Mutating a nanobody against a lipocalin-like protein

The target was a lipocalin-like domain-containing protein from Chitinophagaceae.

Target sequence: MNKIVGFLLLCCTFFACSKADMGGNMPHFSEGTYSGTFQRQNLTSSAGSAITLNFSAGNWHGSSTINKYPALCEGTYMMTSSTISFVNTCTWAPDFDWSLILEGTYEMTSYGDTIVLSKQQNMNTIDIYKLKRM

Starting nanobody, numbered sequentially along the chain: EVQLVESGGGLVQPGGSLRLSCAASGSLSNFVNMAWYRQAPGKGRELVAGIRKNGILDYADSVKGRFTISRDNAKNTLYLQMNSLRPEDTAVYYCAFSRINLELATLDVYWGQGTLVTVSS

Computed backbone of the complex, before any changes:
């Protein structure tokens, strides 16, 4: 069934709140293709991976330059005013760290034309996506 | 700049209790992680307990059931209640607060100077 981003657009049918869904620091998200980086950060530095993510009709797909860092592929997504939640619908072999699969809920914020997605995976590790619309 | 000052360390007998405090120079609301670490003599620094921005608590297996992490946002203070202390809990305890630098998309980590806890009879 097409569970399109339409419900998110329906929440914006109230004319009084047309610019920002809620008040404050709303992300400037629109569907389309984004390029950027992924970094898994801990108390030591880690290398970034260049990535591409496309968002269309409630679906996403993506790729990374470093295999399975992160593990992208494709799926569906849903948003609130401050989060984005991913479902990864691909099948994955158990030969790598599955916490690298893009899945679950990320905090979403904006800085200029950049969207930052972040999720703390465990006590020492936070995953950060830095995305710019292409 | 965020400054973190730990207090509450000291000498305590096995089975005793201590409460550590970590006072921050500014609001706690901007941090994605606030945590206690410890470093025992001759060992590496290890995570003890943490609070994530979304409220999820993390504890090392060695302290579960004995230690409780909490915060007071009005006082900008992170706490570690340590009960049923053991000699192996002897260490310098550090608080660490993490914040995402949105401009650089990097993690800024702020550390306190540490407070010594000695568990000995």
């Amino acid at each position: 069934m097409n569970k399109i981003v339409g419900f998110l657009l329906l929440c914006c049918t109230f004319f009084a709140c047309s610019k920002a869904d809620m008040g404050g620091n709303m992300p400037h998200f629109s569907e389309g293709t984004y390029s950027g980086t992924f970094q898994r950060q801990n108390l030591t530095s880690s290398a970034g991976s260049a990535i591409t993510l496309n968002f269309s009709a409630g679906n996403w797909h993506g790729s990374s330059t470093i295999n399975k860092y992160p593990a992208l592929c494709e799926g569906t997504y849903m948003m609130t005013s401050s989060t984005i939640s991913f479902v990864n619908t691909c099948t994955w072999a158990p030969d790598f760290d599955w916490s690298l699969i893009l899945e679950g809920t990320y905090e979403m914020t904006s800085y200029g034309d950049t969207i930052v997605l972040s999720k703390q995976q465990n006590m020492n590790t936070i995953d950060i996506y830095k995305l710019k619309r292409m | 700049e965020v400054q973190l000052v730990e207090s509450g360390g000291g000498l305590v007998q096995p089975g005793g209790s201590l409460r550590l405090s970590c006072a921050a120079s500014g609001s706690l609301s901007n941090f994605v992680n606030m945590a206690w670490y410890r470093q025992a003599p001759g060992k590496g620094r290890e995570l003890v307990a943490g609070i994530r921005k979304n409220g999820i608590l993390d504890y090392a297996d060695s302290v579960k059931g004995r230690f409780t992490i909490s915060r007071d946002n009005a006082k900008n203070t992170l706490y570690l209640q340590m009960n049923s202390l053991r000699p192996e809990d002897t260490a310098v305890y550090y608080c660490a607060f993490s914040r995402i630098n949105l401009e650089l998309a990097t993690l800024d980590v702020y550390w306190g100077q540490g407070t010594l806890v000695t568990v000995s009879s």

All structures and binding outcomes here were computed, and none was checked by experiment.

Design 1. I100E changed Ile100 in the nanobody's CDR3, which packed against target Ile126. Basically, it pushed predicted binding sharply downward. No reliable pose emerged, probably because a charged carboxylate is costly to bury against a hydrophobic side chain. The starting design remained the current lead.

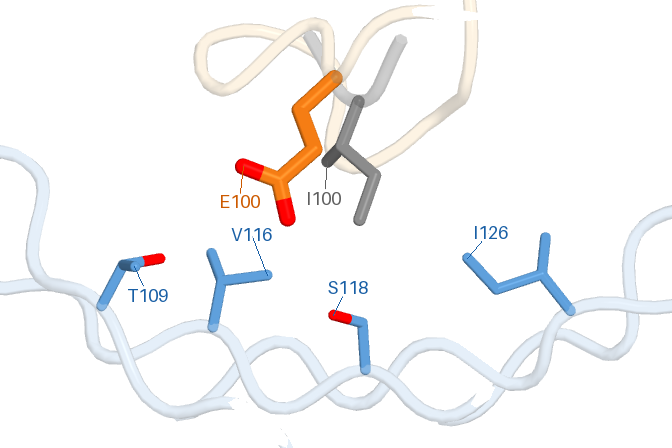
I100E laid onto the earlier pose near target Val116, Ser118 and Ile126, with the old side chain gray, the new one orange and target residues blue. Each close-up shows one of several predicted models, with close polar atoms joined by dashes; the discussion ignores those that don't recur across predictions.

Design 2. A105G removed the methyl group of CDR3 Ala105, which rested on target Lys130. The mutation improved predicted binding and gave a new current lead. Gly105 only grazed target Gln39, Ile128 and Lys130, but other contacts shifted. Binder Ile100 moved from target Ile126 to Ser118 and Ile128, Val32 loosened from Ile126, and Asn33 traded packing on Gln120 for a hydrogen bond to it. Glycine's small size and flexibility may have let the loop settle better.

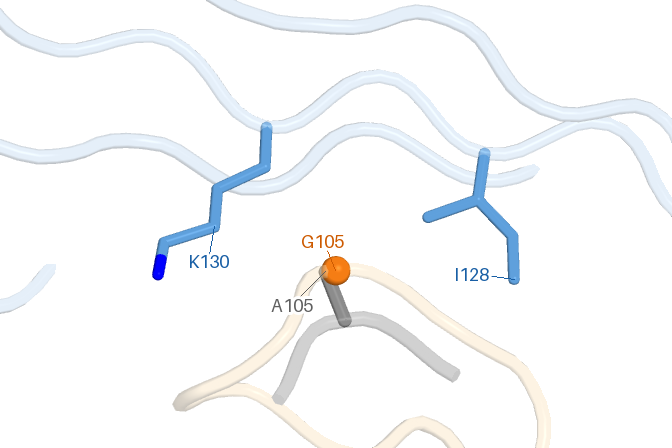
A105G beside target Ile128 and Lys130.

Design 3. G105D put aspartate at that same spot, where glycine brushed target Gln39, Ile128 and Lys130. Per the model, it probably impaired recognition of the target severely. The complex could not be placed with confidence. Aspartate can pair with lysine, but crowding or burial of its charge likely outweighed any such benefit.

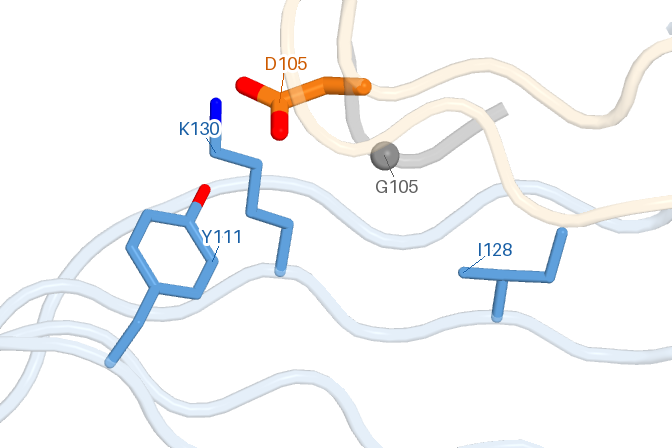
G105D laid onto the earlier pose near target Tyr111, Ile128 and Lys130.

Design 4. D58W/G105Y replaced CDR2 Asp58, which lay against target Met123, and the lightly touching Gly105. Basically, the pair drove predicted binding far down. There was no trustworthy pose. Either large ring could have crowded the interface, and their effects could not be separated.

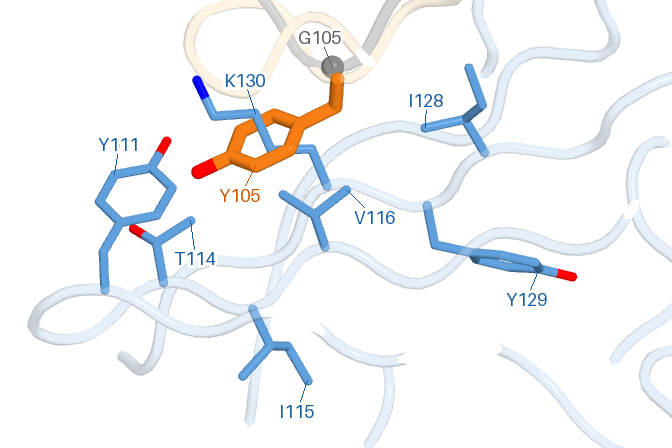
G105Y laid onto the earlier pose near target Tyr111, Val116, Ile128 and Lys130.

Design 5. T106S/L107F altered two CDR3 neighbors: Thr106 skimmed target Gln39, Gln41 and Ile128, while Leu107 packed on Gln41 and Ile126. The mutations greatly weakened predicted binding. The model found no convincing arrangement. A rigid phenyl ring may not have fitted where leucine did, though serine could also have contributed.

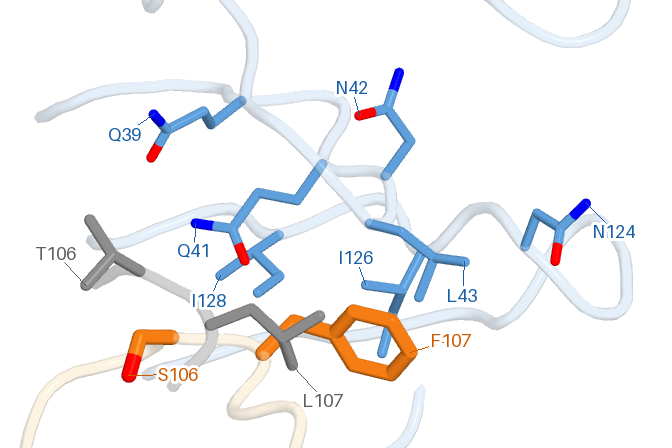
T106S/L107F near target Gln39, Gln41, Ile126 and Ile128.

Design 6. D58L changed only Asp58, the CDR2 residue against target Met123. Per the model, recognition of the target probably suffered badly. Leucine looks like a natural partner for methionine, yet no dependable pose resulted. The contacts did not explain this, although aspartate's polarity may have mattered for CDR2 itself.

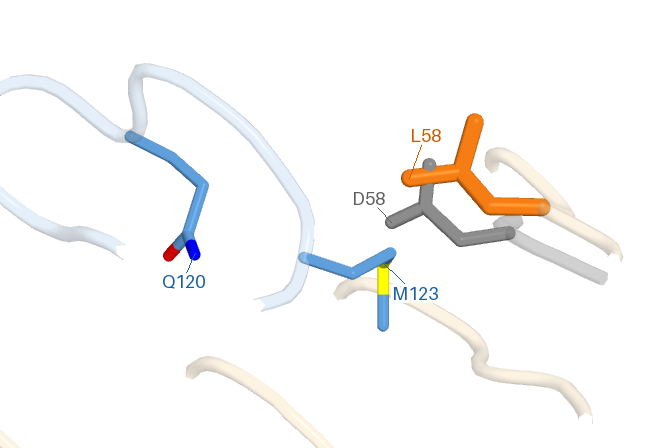
D58L near target Gln120 and Met123.

Design 7. L104R/T106G changed CDR3 Leu104, which barely reached target Lys130, and Thr106, in light contact with Gln39, Gln41 and Ile128. Basically, this pushed predicted binding downward. Arg104 grazed target Gln39, Gln41 and Lys130, Gly106 kept the same faint contacts, and binder Leu107 gained a backbone hydrogen bond to Gln41. Positive charge near Lys130 or an overly floppy loop might have been the cost.

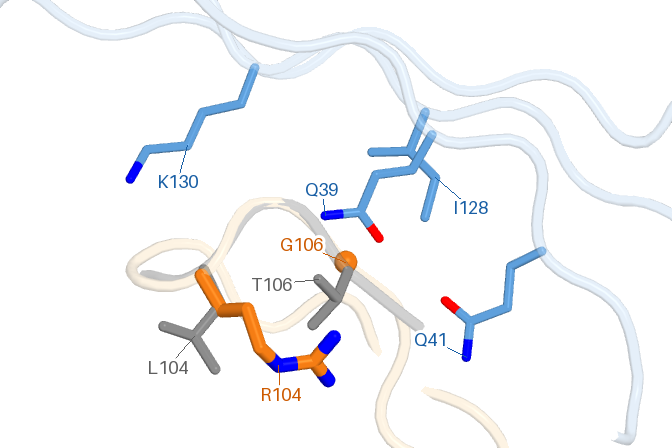
L104R/T106G near target Gln39, Gln41, Ile128 and Lys130.

Design 8. N33M/T106F replaced CDR1 Asn33, hydrogen-bonded to target Gln120, and the loosely engaged Thr106. Together they weakened predicted binding. Met33 only brushed target Gln120 and Met123, while Phe106 packed on Gln39. Binder Val32, Glu103 and Leu107 gained contacts, but Ile100 left target Ser118 and Leu102 lost its backbone hydrogen bond to Tyr111. The added bulk may have nudged CDR3 out of position.

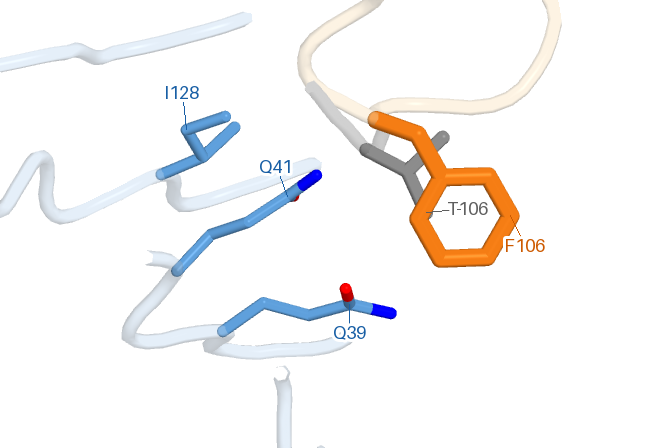
T106F near target Gln39, Gln41 and Ile128.

Design 9. L107Y changed just Leu107, which sat on target Gln41 and Ile126. Per the model, it probably did heavy damage to recognition of the target. As with the phenylalanine in design 5, no credible pose formed, suggesting too little room for an aromatic ring.

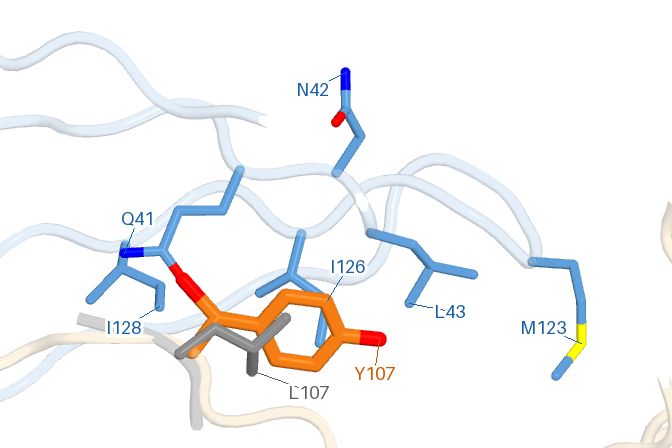
L107Y near target Gln41, Leu43, Ile126 and Ile128.

Design 10. L104V shortened Leu104, a marginal contact with target Lys130. Basically, predicted binding went down. Val104 touched Lys130 just as faintly, and framework Tyr37 gained a hydrogen bond to target Asn124, but binder Ile100 lost its packing on Ser118. The local contacts offered no explanation, so leucine may have helped mainly by shaping the loop.

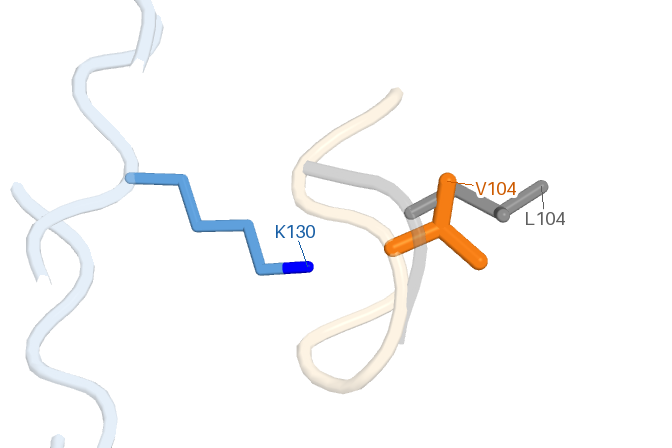
L104V beside target Lys130.

Design 11. L102R replaced CDR3 Leu102, which packed on target Thr109, Tyr111 and Val116 and made a backbone hydrogen bond to Tyr111. The mutation weakened predicted binding drastically. The pose became too uncertain to interpret. That largely nonpolar patch of strand was probably a poor home for a long, charged side chain.

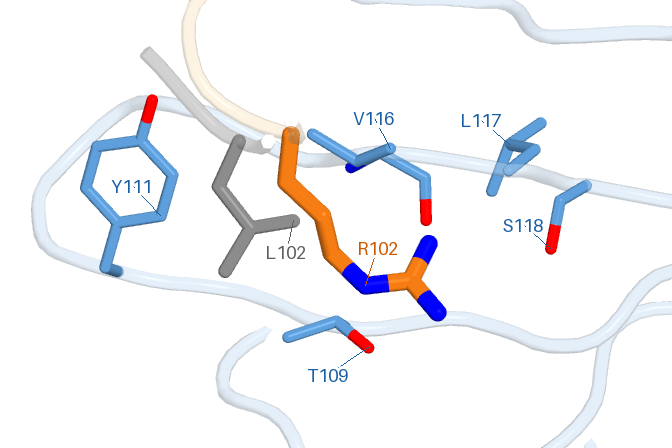
L102R laid onto the earlier pose near target Thr109, Tyr111 and Val116.

Design 12. L107A trimmed the leucine lying on target Gln41 and Ile126. Per the model, it probably enhanced recognition of the target, and it joined A105G in the current lead. Ala107 gave up that packing but formed a backbone hydrogen bond to target Gln41. Binder Asn33 packed on Gln120, Tyr37 hydrogen-bonded to Asn124, and the Leu102 backbone bonded to Lys130. A smaller side chain seemingly let the backbone approach more closely, consistent with the aromatic results.

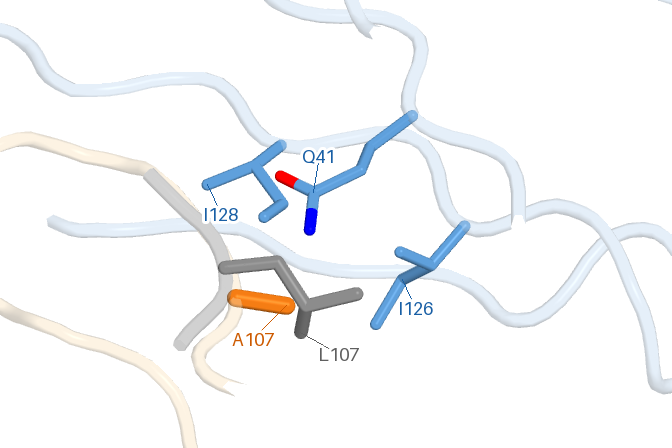
L107A near target Gln41, Ile126 and Ile128.

Design 13. V32I/N33S changed two CDR1 residues: Val32 hardly touched target Ile126, and Asn33 packed on Gln120 and Met123. Basically, the pair pushed predicted binding upward, and both mutations entered the current lead. Ile32 packed properly on target Ile126, while Ser33 kept only Met123. Isoleucine's extra carbon plausibly filled a gap, but neither mutation was tested alone.

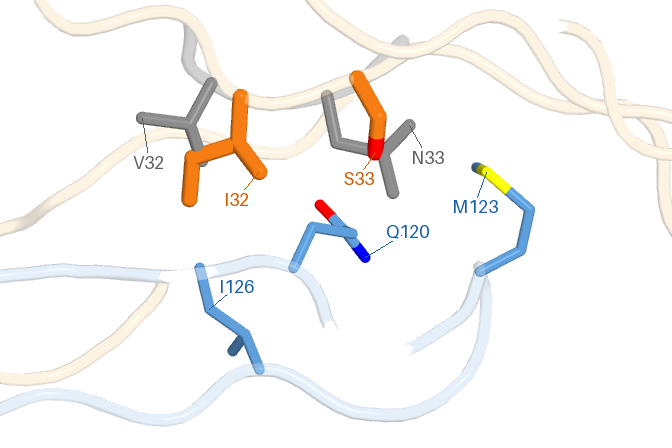
V32I/N33S near target Gln120, Met123 and Ile126.

Design 14. L102K/T106I replaced Leu102, on the target's Thr109, Tyr111 and Val116 patch, and Thr106, which skirted Gln39, Gln41 and Ile128. The combination weakened predicted binding. Lys102 kept target Thr109 and Tyr111 and reached Ser110, bonding to its backbone, but lost Val116 and the hydrogen bond to Tyr111. Ile106 stayed peripheral, and binder Lys53, Glu103 and Ala107 gained packing. A charge at 102 was the likelier problem, given design 11.

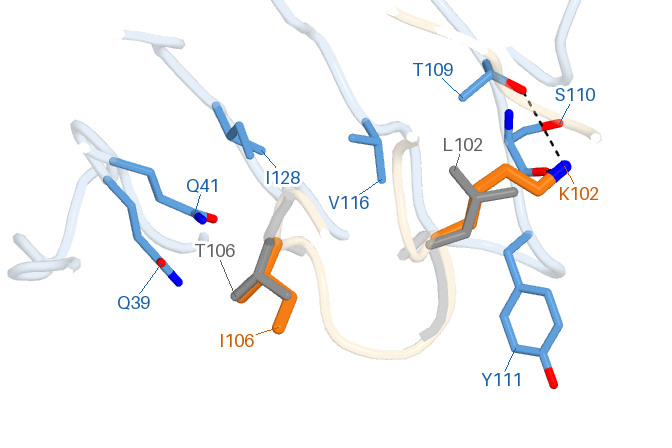
L102K/T106I near target Gln39, Thr109, Ser110, Tyr111 and Val116.

Design 15. G105P put proline in place of the glycine grazing target Gln39, Ile128 and Lys130. Per the model, recognition of the target probably fell steeply. Pro105 brushed those residues plus Thr37, but the pose shifted: binder Ser33 lost target Met123, and Leu102 lost Thr109 and Val116. Proline's ring likely denied the loop the close, flexible fit that glycine allowed.

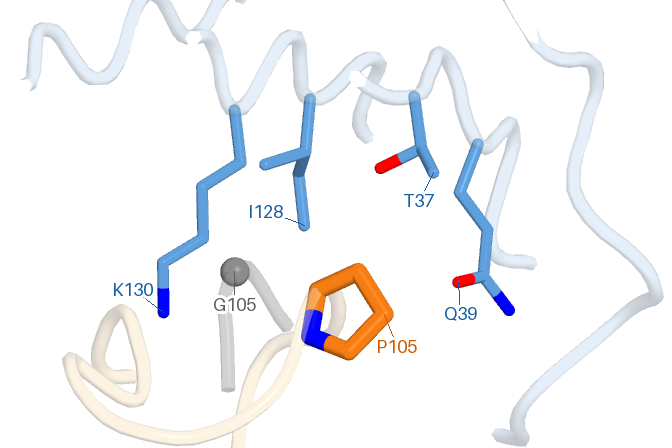
G105P near target Thr37, Gln39, Ile128 and Lys130.

Design 16. S33N/L102I restored asparagine where Ser33 packed on target Met123 and swapped Leu102, on Thr109, Tyr111 and Val116, for its isomer. Basically, this lowered predicted binding. Asn33 packed on target Met123 and Gln120 and hydrogen-bonded to the latter. Ile102 kept leucine's packing partners but lost the backbone bond to Tyr111. Branching next to the backbone may have disturbed that bond, though the reversion could also have cost something.

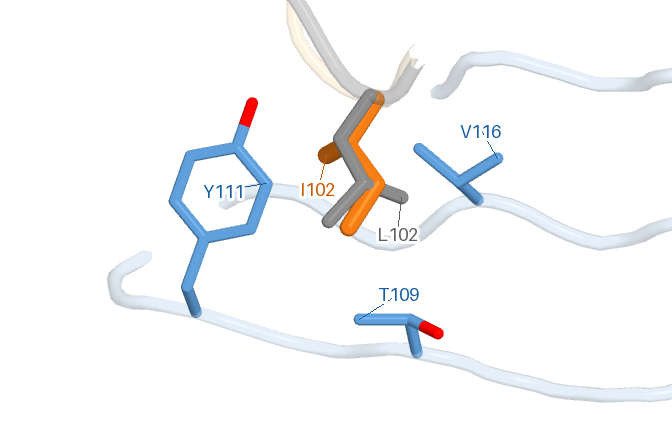
L102I against target Thr109, Tyr111 and Val116.

Design 17. S33G/R52Q changed Ser33, on target Met123, and CDR2 Arg52, which packed on Gln120 and hydrogen-bonded to its backbone. The pair weakened predicted binding severely. Gly33 made no consistent contact, and Gln52 kept the packing but not the bond. Losing both holds probably loosened this side of the interface.

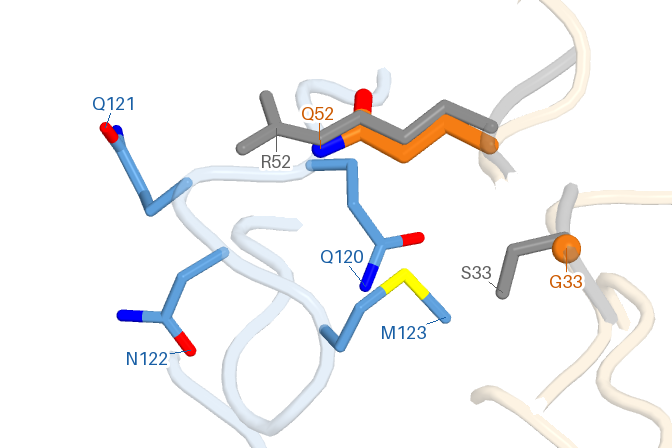
S33G/R52Q near target Gln120, Gln121, Asn122 and Met123.

The best overall was design 13, carrying V32I/N33S/A105G/L107A. Its modelled interface was confident, and its predicted binding was far better than the start's.

Final sequence: EVQLVESGGGLVQPGGSLRLSCAASGSLSNFISMAWYRQAPGKGRELVAGIRKNGILDYADSVKGRFTISRDNAKNTLYLQMNSLRPEDTAVYYCAFSRINLELGTADVYWGQGTLVTVSS

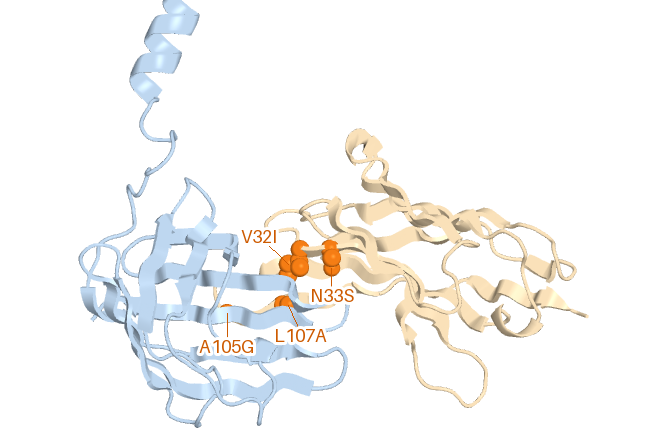
The final complex, with the target pale blue, the nanobody pale orange and the side chains that differ from the start as orange spheres.

For this target, the predictions favored hydrophobic side chains on the exposed strands: binder Ile32 on target Ile126, Ile100 on Ile128, and Leu102 on Thr109, Tyr111 and Val116. They also favored small residues in CDR3, namely Gly105 and Ala107, with backbone hydrogen bonds running from binder 102, 103 and 107 to target Tyr111, Lys130 and Gln41, respectively.

Around target Met123, the favored design had binder Ser33, Leu47 and Asp58, with Arg52 holding the backbone of nearby Gln120. Binder Lys53 formed a salt bridge with target Glu107, and Tyr37 engaged Leu43 and Asn124, though positions 37, 47 and 53 were never varied.

The predictions argued against charges at binder 100 or 102, anything larger than glycine at 105, aromatics at 107 and hydrophobic replacements for Asp58. Leu104 and Thr106 were best left alone, although 106 was only ever changed alongside another position.